Fitting a nanobody to flagellar protein FlbD

This site on the flagellar protein FlbD mixes oily side chains with polar groups, spread over helices, a strand and loops. A binder has to cover the greasy parts without leaving polar atoms short of hydrogen bonds.

Target sequence: MITLTKLNNKEFTLNAIYIEQVESFPDTTITLTNGKKFVVKETEEDVQVKVLEFYQKINLLGLR

Starting nanobody: QWQLVESGGGLVQAGGSLRLSCTASGFTGRINTMGWYRQTAGNEREWVAFILFKTMIVYADSVKGRFTISRDNAKNTVYLQMNSLKPEDTAVYYCATLVLEDDELRQYWGQGTPVTVSS

All structures and binding outcomes here come from computation, not measurement. Numbering runs sequentially along each chain, and residues belong to the binder unless called the target's. Each variant is built on the baseline, the best design so far, and replaces it only if predicted to bind better.

Problem: What is the expected binding outcome of K54M with I57H?

Solution: Probably unchanged binding. In CDR2, the second binding loop, methionine gives up lysine's salt bridge to target E20, while position 57 still only grazes target Q48. That bridge seems dispensable here.

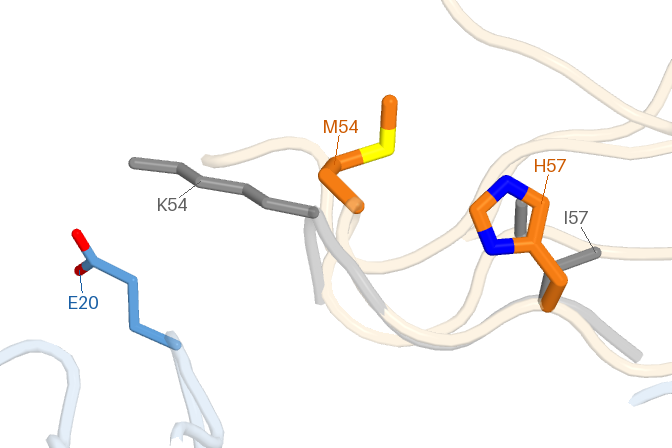
K54M and I57H near target E20, with old side chains gray, new ones orange and target residues blue. The close-ups each come from a single predicted structure, whose polar contacts are dashed; the text counts only contacts that most of the models share.

Problem: True or false: T55I would cost the binder some binding.

Solution: False; it is predicted to gain. The CDR2 threonine hydrogen-bonds to the backbone of target V22. Isoleucine instead nestles against target I19, E20, Q21 and V22, and its backbone bonds to target Q48. Covering this partly oily patch probably outweighs the lost bond. T55I joins the baseline.

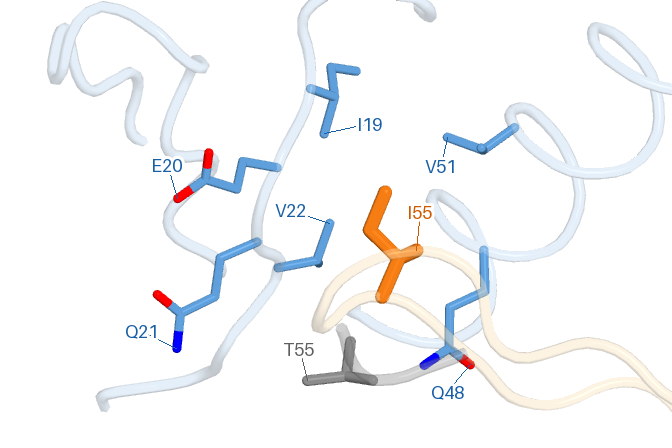
T55I among target I19, V22 and Q48, with the old binder overlaid on the new pose.

Problem: Would M56W, D103I and Q107V together help or hurt?

Solution: Hurt badly, the prediction says. In the baseline, M56 rests against target Q48 and L52, while in CDR3, D103 hydrogen-bonds to target Y18 and Q107 makes only glancing contact. The variant cannot be placed reliably, so the cause stays unclear.

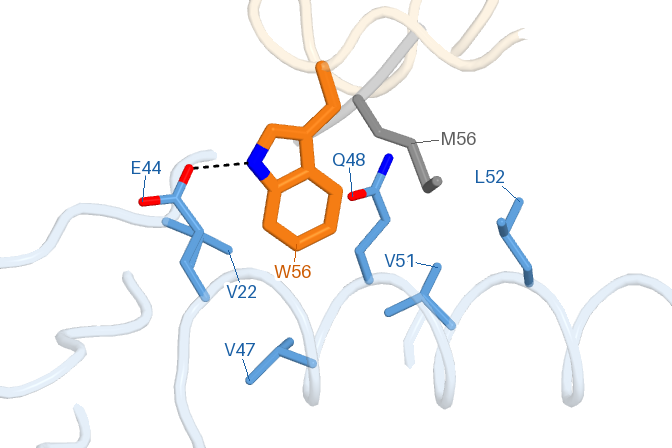
M56W near target V22, Q48 and L52.

Problem: I need a binder at least as good as the baseline. Does V58I clear that bar?

Solution: Yes, its predicted binding is about equal. The longer CDR2 side chain turns a light touch on target L52 into packing against target L52 and L63. That brings no clear benefit, so valine stays.

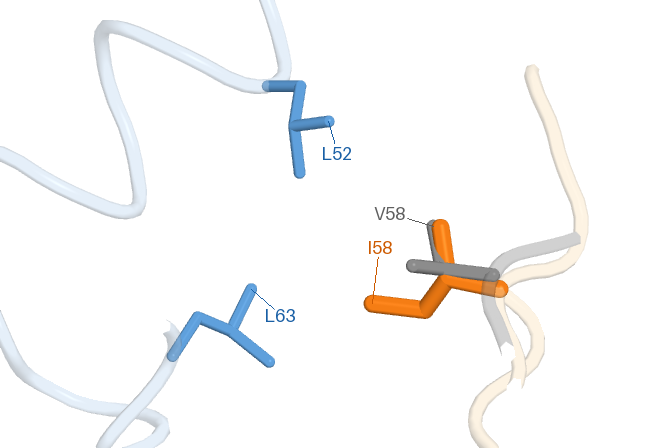
V58I beside target L52 and L63.

Problem: What should we expect from V58I, L100V and R106D?

Solution: Probably diminished binding. V100 keeps leucine's contacts with target I17 and Y18, and position 106 has no lasting contact either way. Since V58I alone is neutral, suspicion falls on the two CDR3 mutations, though their contacts do not explain the loss.

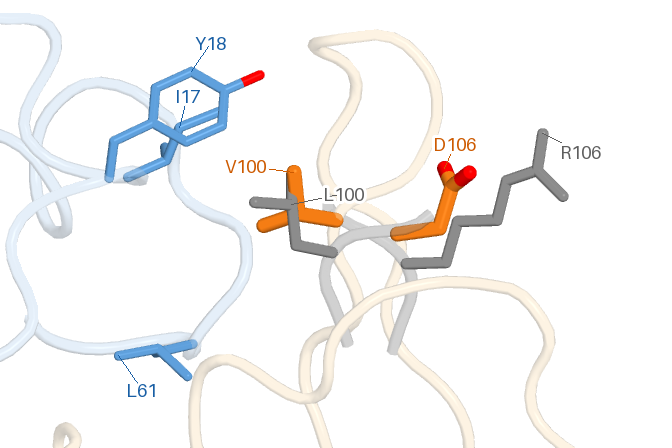
L100V and R106D with target I17, Y18 and L61.

Problem: True or false: L52I with L105D would weaken binding.

Solution: True, predicted binding drops. Position 52 still meets target Y55, but position 105 loses that ring and keeps only target I17. A charge probably suits this oily spot poorly, though neither mutation is tested alone.

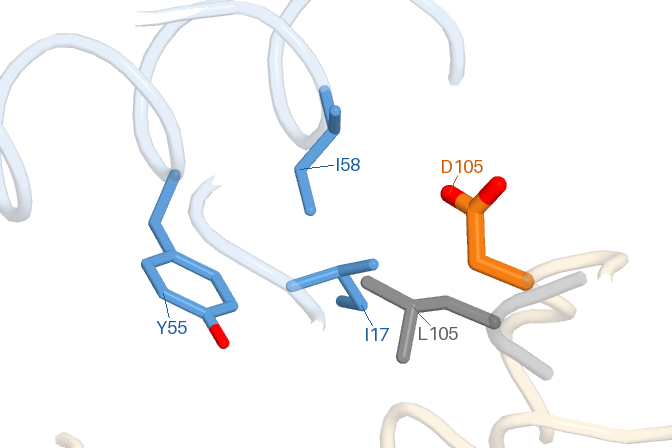
L105D near target I17, Y55 and I58.

Problem: Would T33V with F53M help or hurt the interaction?

Solution: Help, by prediction. In CDR1, threonine only brushes target Y55, whereas the similarly shaped but nonpolar valine packs against target Y55 and L61. M53 keeps phenylalanine's contact with target E20 but loses target I19 and T33. Better hydrophobic packing may contribute, but the two share the credit and both carry forward.

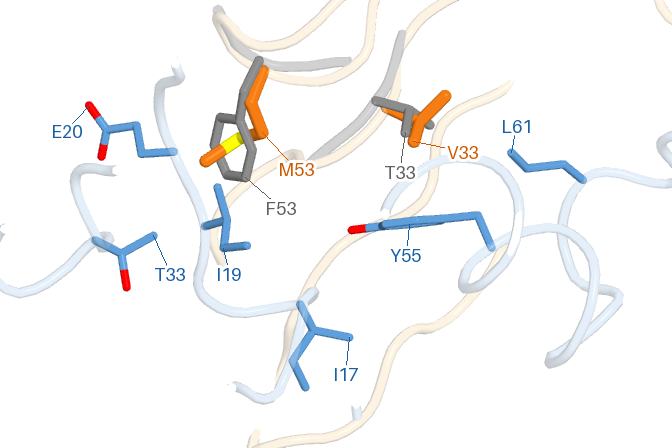
T33V and F53M with target I19, E20, Y55 and L61.

Problem: Does L98R at least match the baseline?

Solution: Yes, it comes out level in the prediction. This CDR3 leucine lies against target Y55, L60 and L61. Arginine keeps only the packing on target L60 but hydrogen-bonds to the backbone of target N59 and L60. The trade looks even, and the baseline stands.

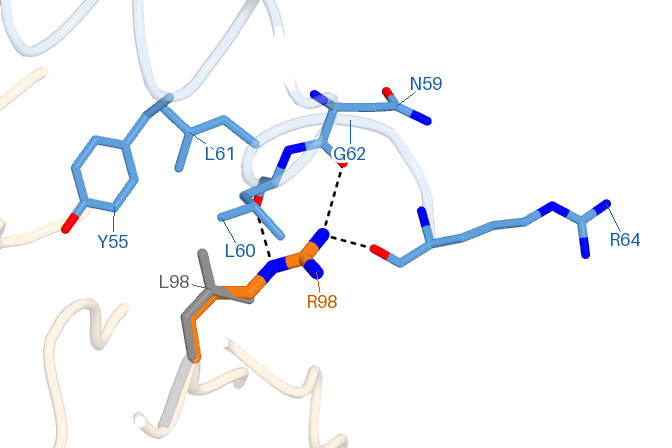
L98R beside target Y55, N59, L60 and L61.

Problem: What is the expected outcome of R30S with I55N?

Solution: Probably much weaker binding. Serine loses the CDR1 arginine's salt bridge to target E20 and its contact with target T33. Asparagine only skims target Q21 and V22, where isoleucine covers target I19, E20, V22 and V51. Either loss could matter.

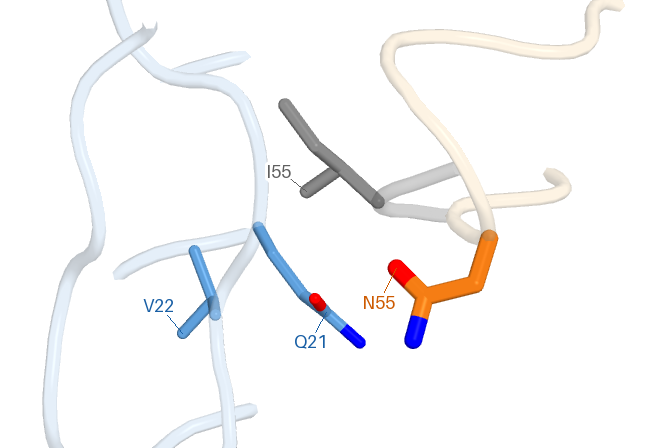
I55N near target Q21 and V22, with the old binder overlaid on the new pose.

Problem: True or false: L52I, L105Y and Q107Y would cost some binding.

Solution: False; modelled binding improves. I52 stays on target Y55. Y105 keeps target I17 and exchanges target Y55 and L60 for target I58. Where glutamine bonds to the backbone of target L60, Y107 packs against that residue and bonds to the backbone of target I58 and N59. Tyrosine's ring and hydroxyl plausibly suit this mixed surface. All three enter the baseline.

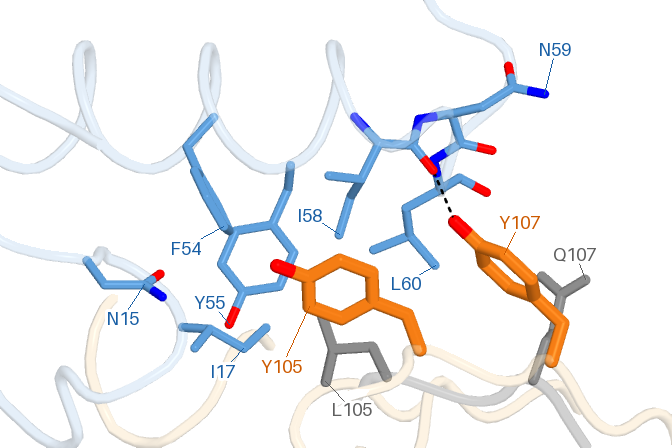
L105Y and Q107Y with target I17, I58, N59 and L60.

Problem: Would I31L with L98R help or hurt?

Solution: Hurt, and by a large predicted margin. Position 31 in CDR1 makes no lasting contact before or after. Position 98 moves from target L60 to pack against and hydrogen-bond with target Y55, while D103 and Y107 each lose a hydrogen bond. The damage may be indirect, through loop shape.

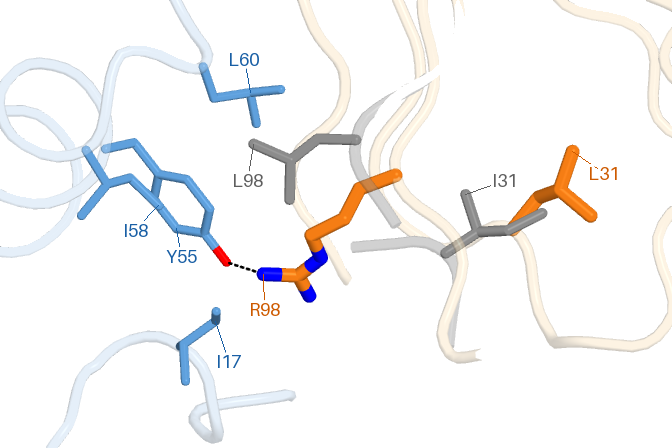
I31L and L98R with target Y55, I58 and L60.

Problem: Is L98R with V99Q at least as good as the baseline?

Solution: Yes, and it is predicted to surpass it. R98 keeps leucine's contact with target L60 and adds a hydrogen bond to the backbone of target G62. Q99 hardly reaches the target, but N32 and L100 now also meet target L60. Arginine's value here apparently depends on its companions. Both mutations are kept.

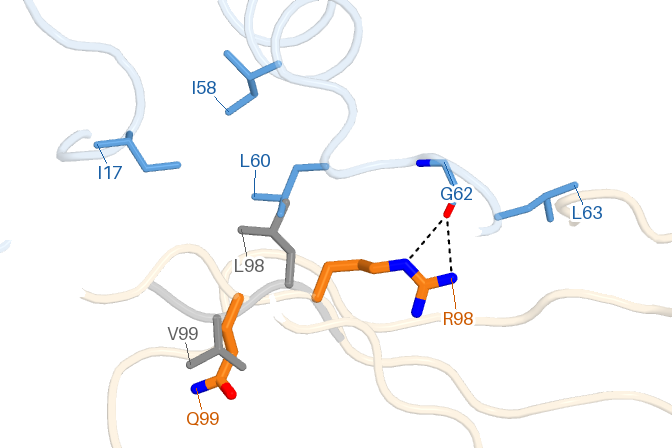
L98R and V99Q near target L60 and G62.

Problem: What outcome is expected for R30D with F50L?

Solution: Probably a severe loss of binding. In the baseline, R30 leans on target T33 and F50 in CDR2 grazes target L61. The variant has no trustworthy pose, so repulsion between D30 and target E20 is only a guess.

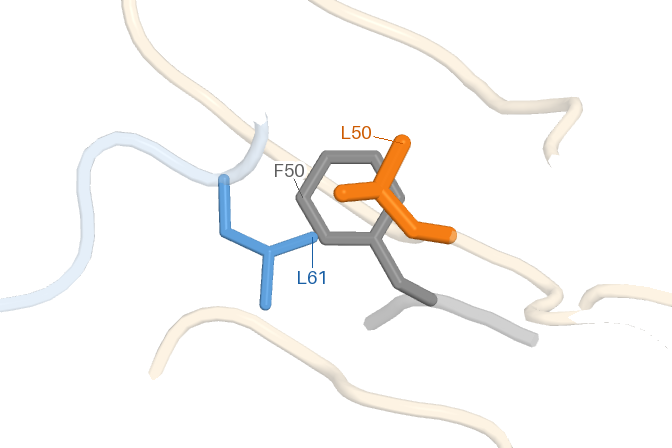
F50L beside target L61.

Problem: True or false: M53L with K54T would sacrifice binding.

Solution: True, the computed loss is large. Branched leucine loosens methionine's contact with target E20. T54 keeps the backbone pairing with that residue and adds a hydrogen bond to it, but loses lysine's packing on target Q21. Long, flexible side chains may fit this strand better.

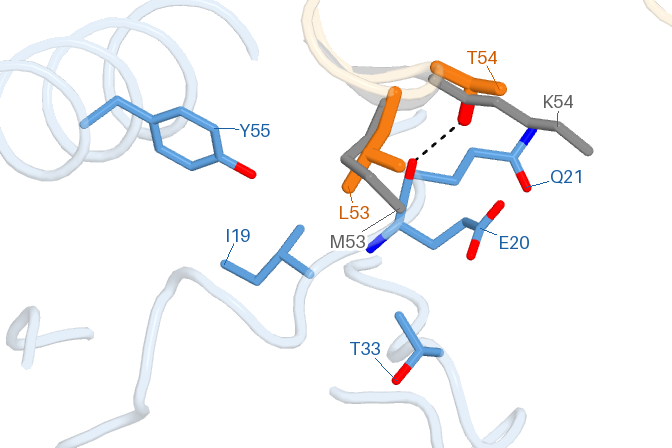
M53L and K54T near target I19, E20 and Q21.

Problem: Would I52L with K54R help or hurt?

Solution: Hurt greatly, according to the prediction. L52 still touches target Y55, and arginine adds a salt bridge to target E20 and a hydrogen bond to target Q21. But the binder shifts, and N32 loses its packing on target Y55 and L60. Local gains may come at the expense of overall fit.

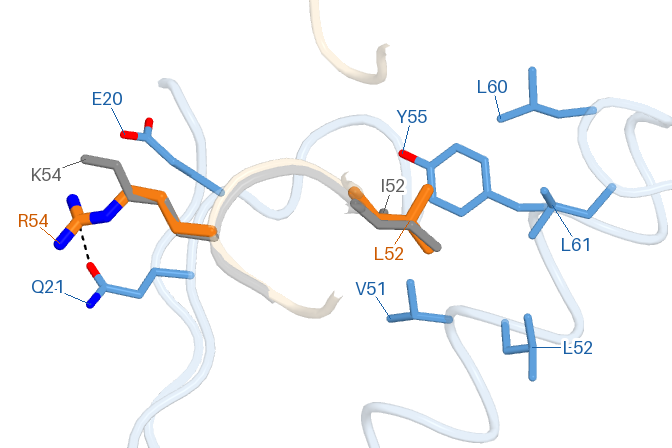
I52L and K54R with target E20, Q21 and Y55.

Problem: Does L100D clear the bar set by the baseline?

Solution: No, it is predicted to fall far short. Leucine packs against target I17 and L60, while aspartate leaves both and only brushes target T33 as the binder shifts. A carboxylate is costly to pull out of water, which probably rules it out against these oily residues.

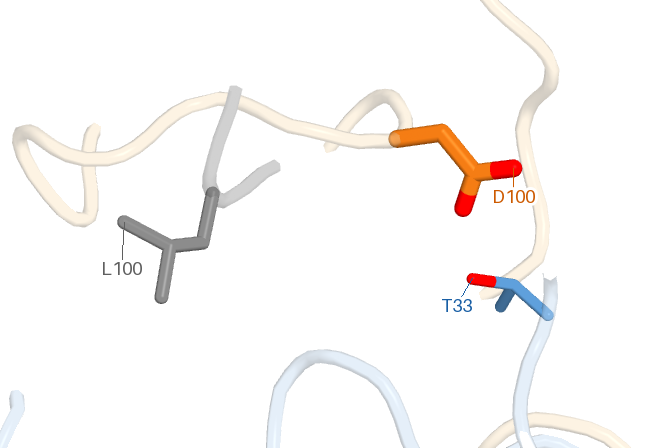
L100D near target T33, with the old binder overlaid on the new pose.

Problem: What should we expect from N32M, Y105F and Y107K?

Solution: Probably weaker binding. M32 loses the hydrogen bond to target Y55, and F105 the one to the backbone of target I58, though both gain contact with target I17. K107 adds bonds to the backbone of target G62 and R64, but L100 comes off target I17 and L60. The gains apparently fail to cover the losses.

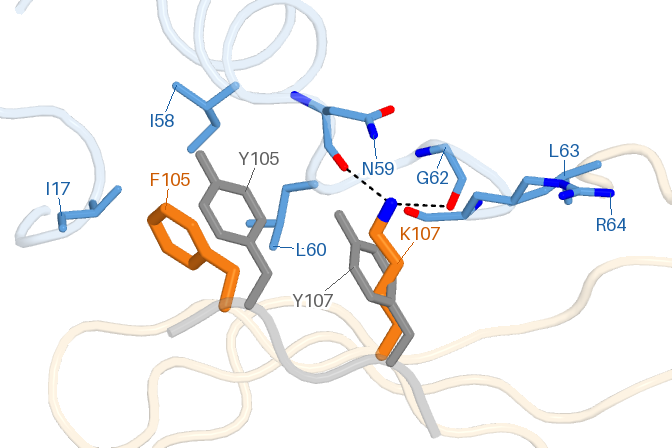
Y105F and Y107K with target I58, N59, L60 and R64.

Problem: True or false: I52L with Y107L would cost binding.

Solution: True, predicted binding falls sharply. L52 keeps target Y55, but L107 only skims target L60, losing tyrosine's bond to the backbone of target N59 and its contact with target R64. The binder also shifts. Losing tyrosine may explain this, but I52L appears in another steep loss and could contribute.

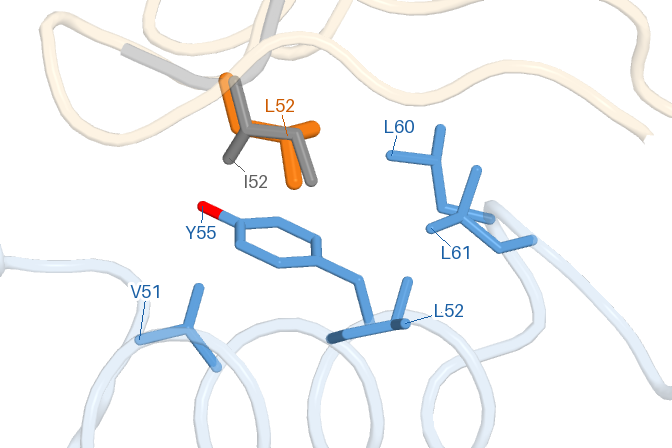
I52L near target V51, L52 and Y55.

Problem: Would V58M with R98I help or hurt?

Solution: Hurt substantially, in the model. M58 adds contact with target L61, and I98 packs against target I58 and L60 but lacks arginine's bond to target G62. The binder shifts, and N32 and V33 lose packing, which may outweigh the new contacts.

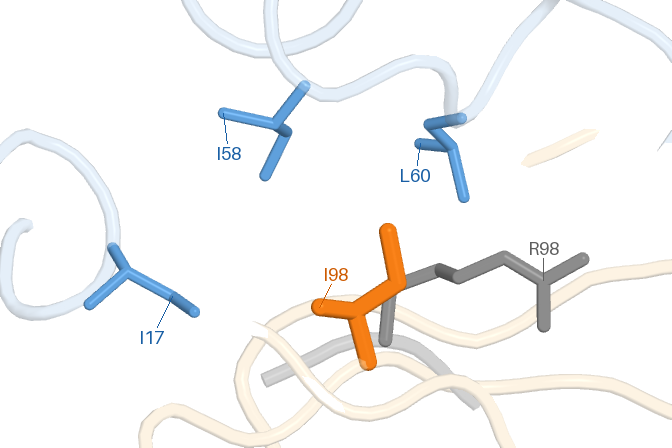
R98I near target I58 and L60, with the old binder overlaid on the new pose.

The best design carries T33V, L52I, F53M, T55I, L98R, V99Q, L105Y and Q107Y. It is predicted to bind far better than the start, with a confidently modelled interface.

Final sequence: QWQLVESGGGLVQAGGSLRLSCTASGFTGRINVMGWYRQTAGNEREWVAFIIMKIMIVYADSVKGRFTISRDNAKNTVYLQMNSLKPEDTAVYYCATRQLEDDEYRYYWGQGTPVTVSS

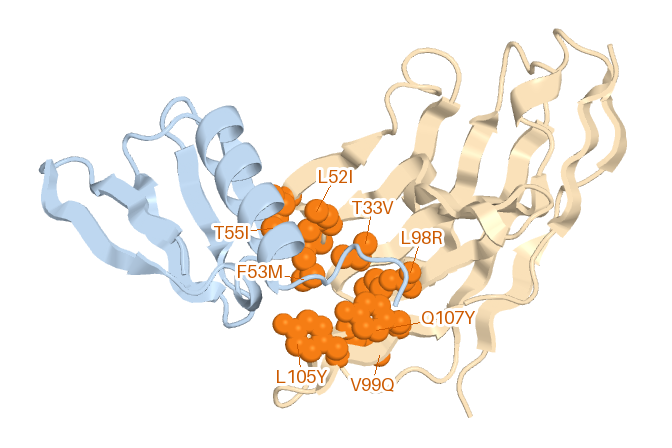
The final complex, with the target pale blue, the binder pale orange and mutated side chains as orange spheres.

What does FlbD want from a binder? The predictions favor hydrophobic side chains on its oily patches, most clearly I55 against target I19, V22 and V51, and L100 against target I17 and L60. Evidence from combined mutations also supports V33 and I52 on target Y55, and flexible M53 and K54 along target E20 and Q21.

Around that core, they favor residues that both pack and hydrogen-bond: N32 at target Y55, and Y105, Y107 and R98 (alongside Q99) along the target's C-terminal stretch. They argue against aspartate at positions 100 and probably 105, against small polar or acidic replacements for R30, and against extra local contacts that come with a shift of the whole binder.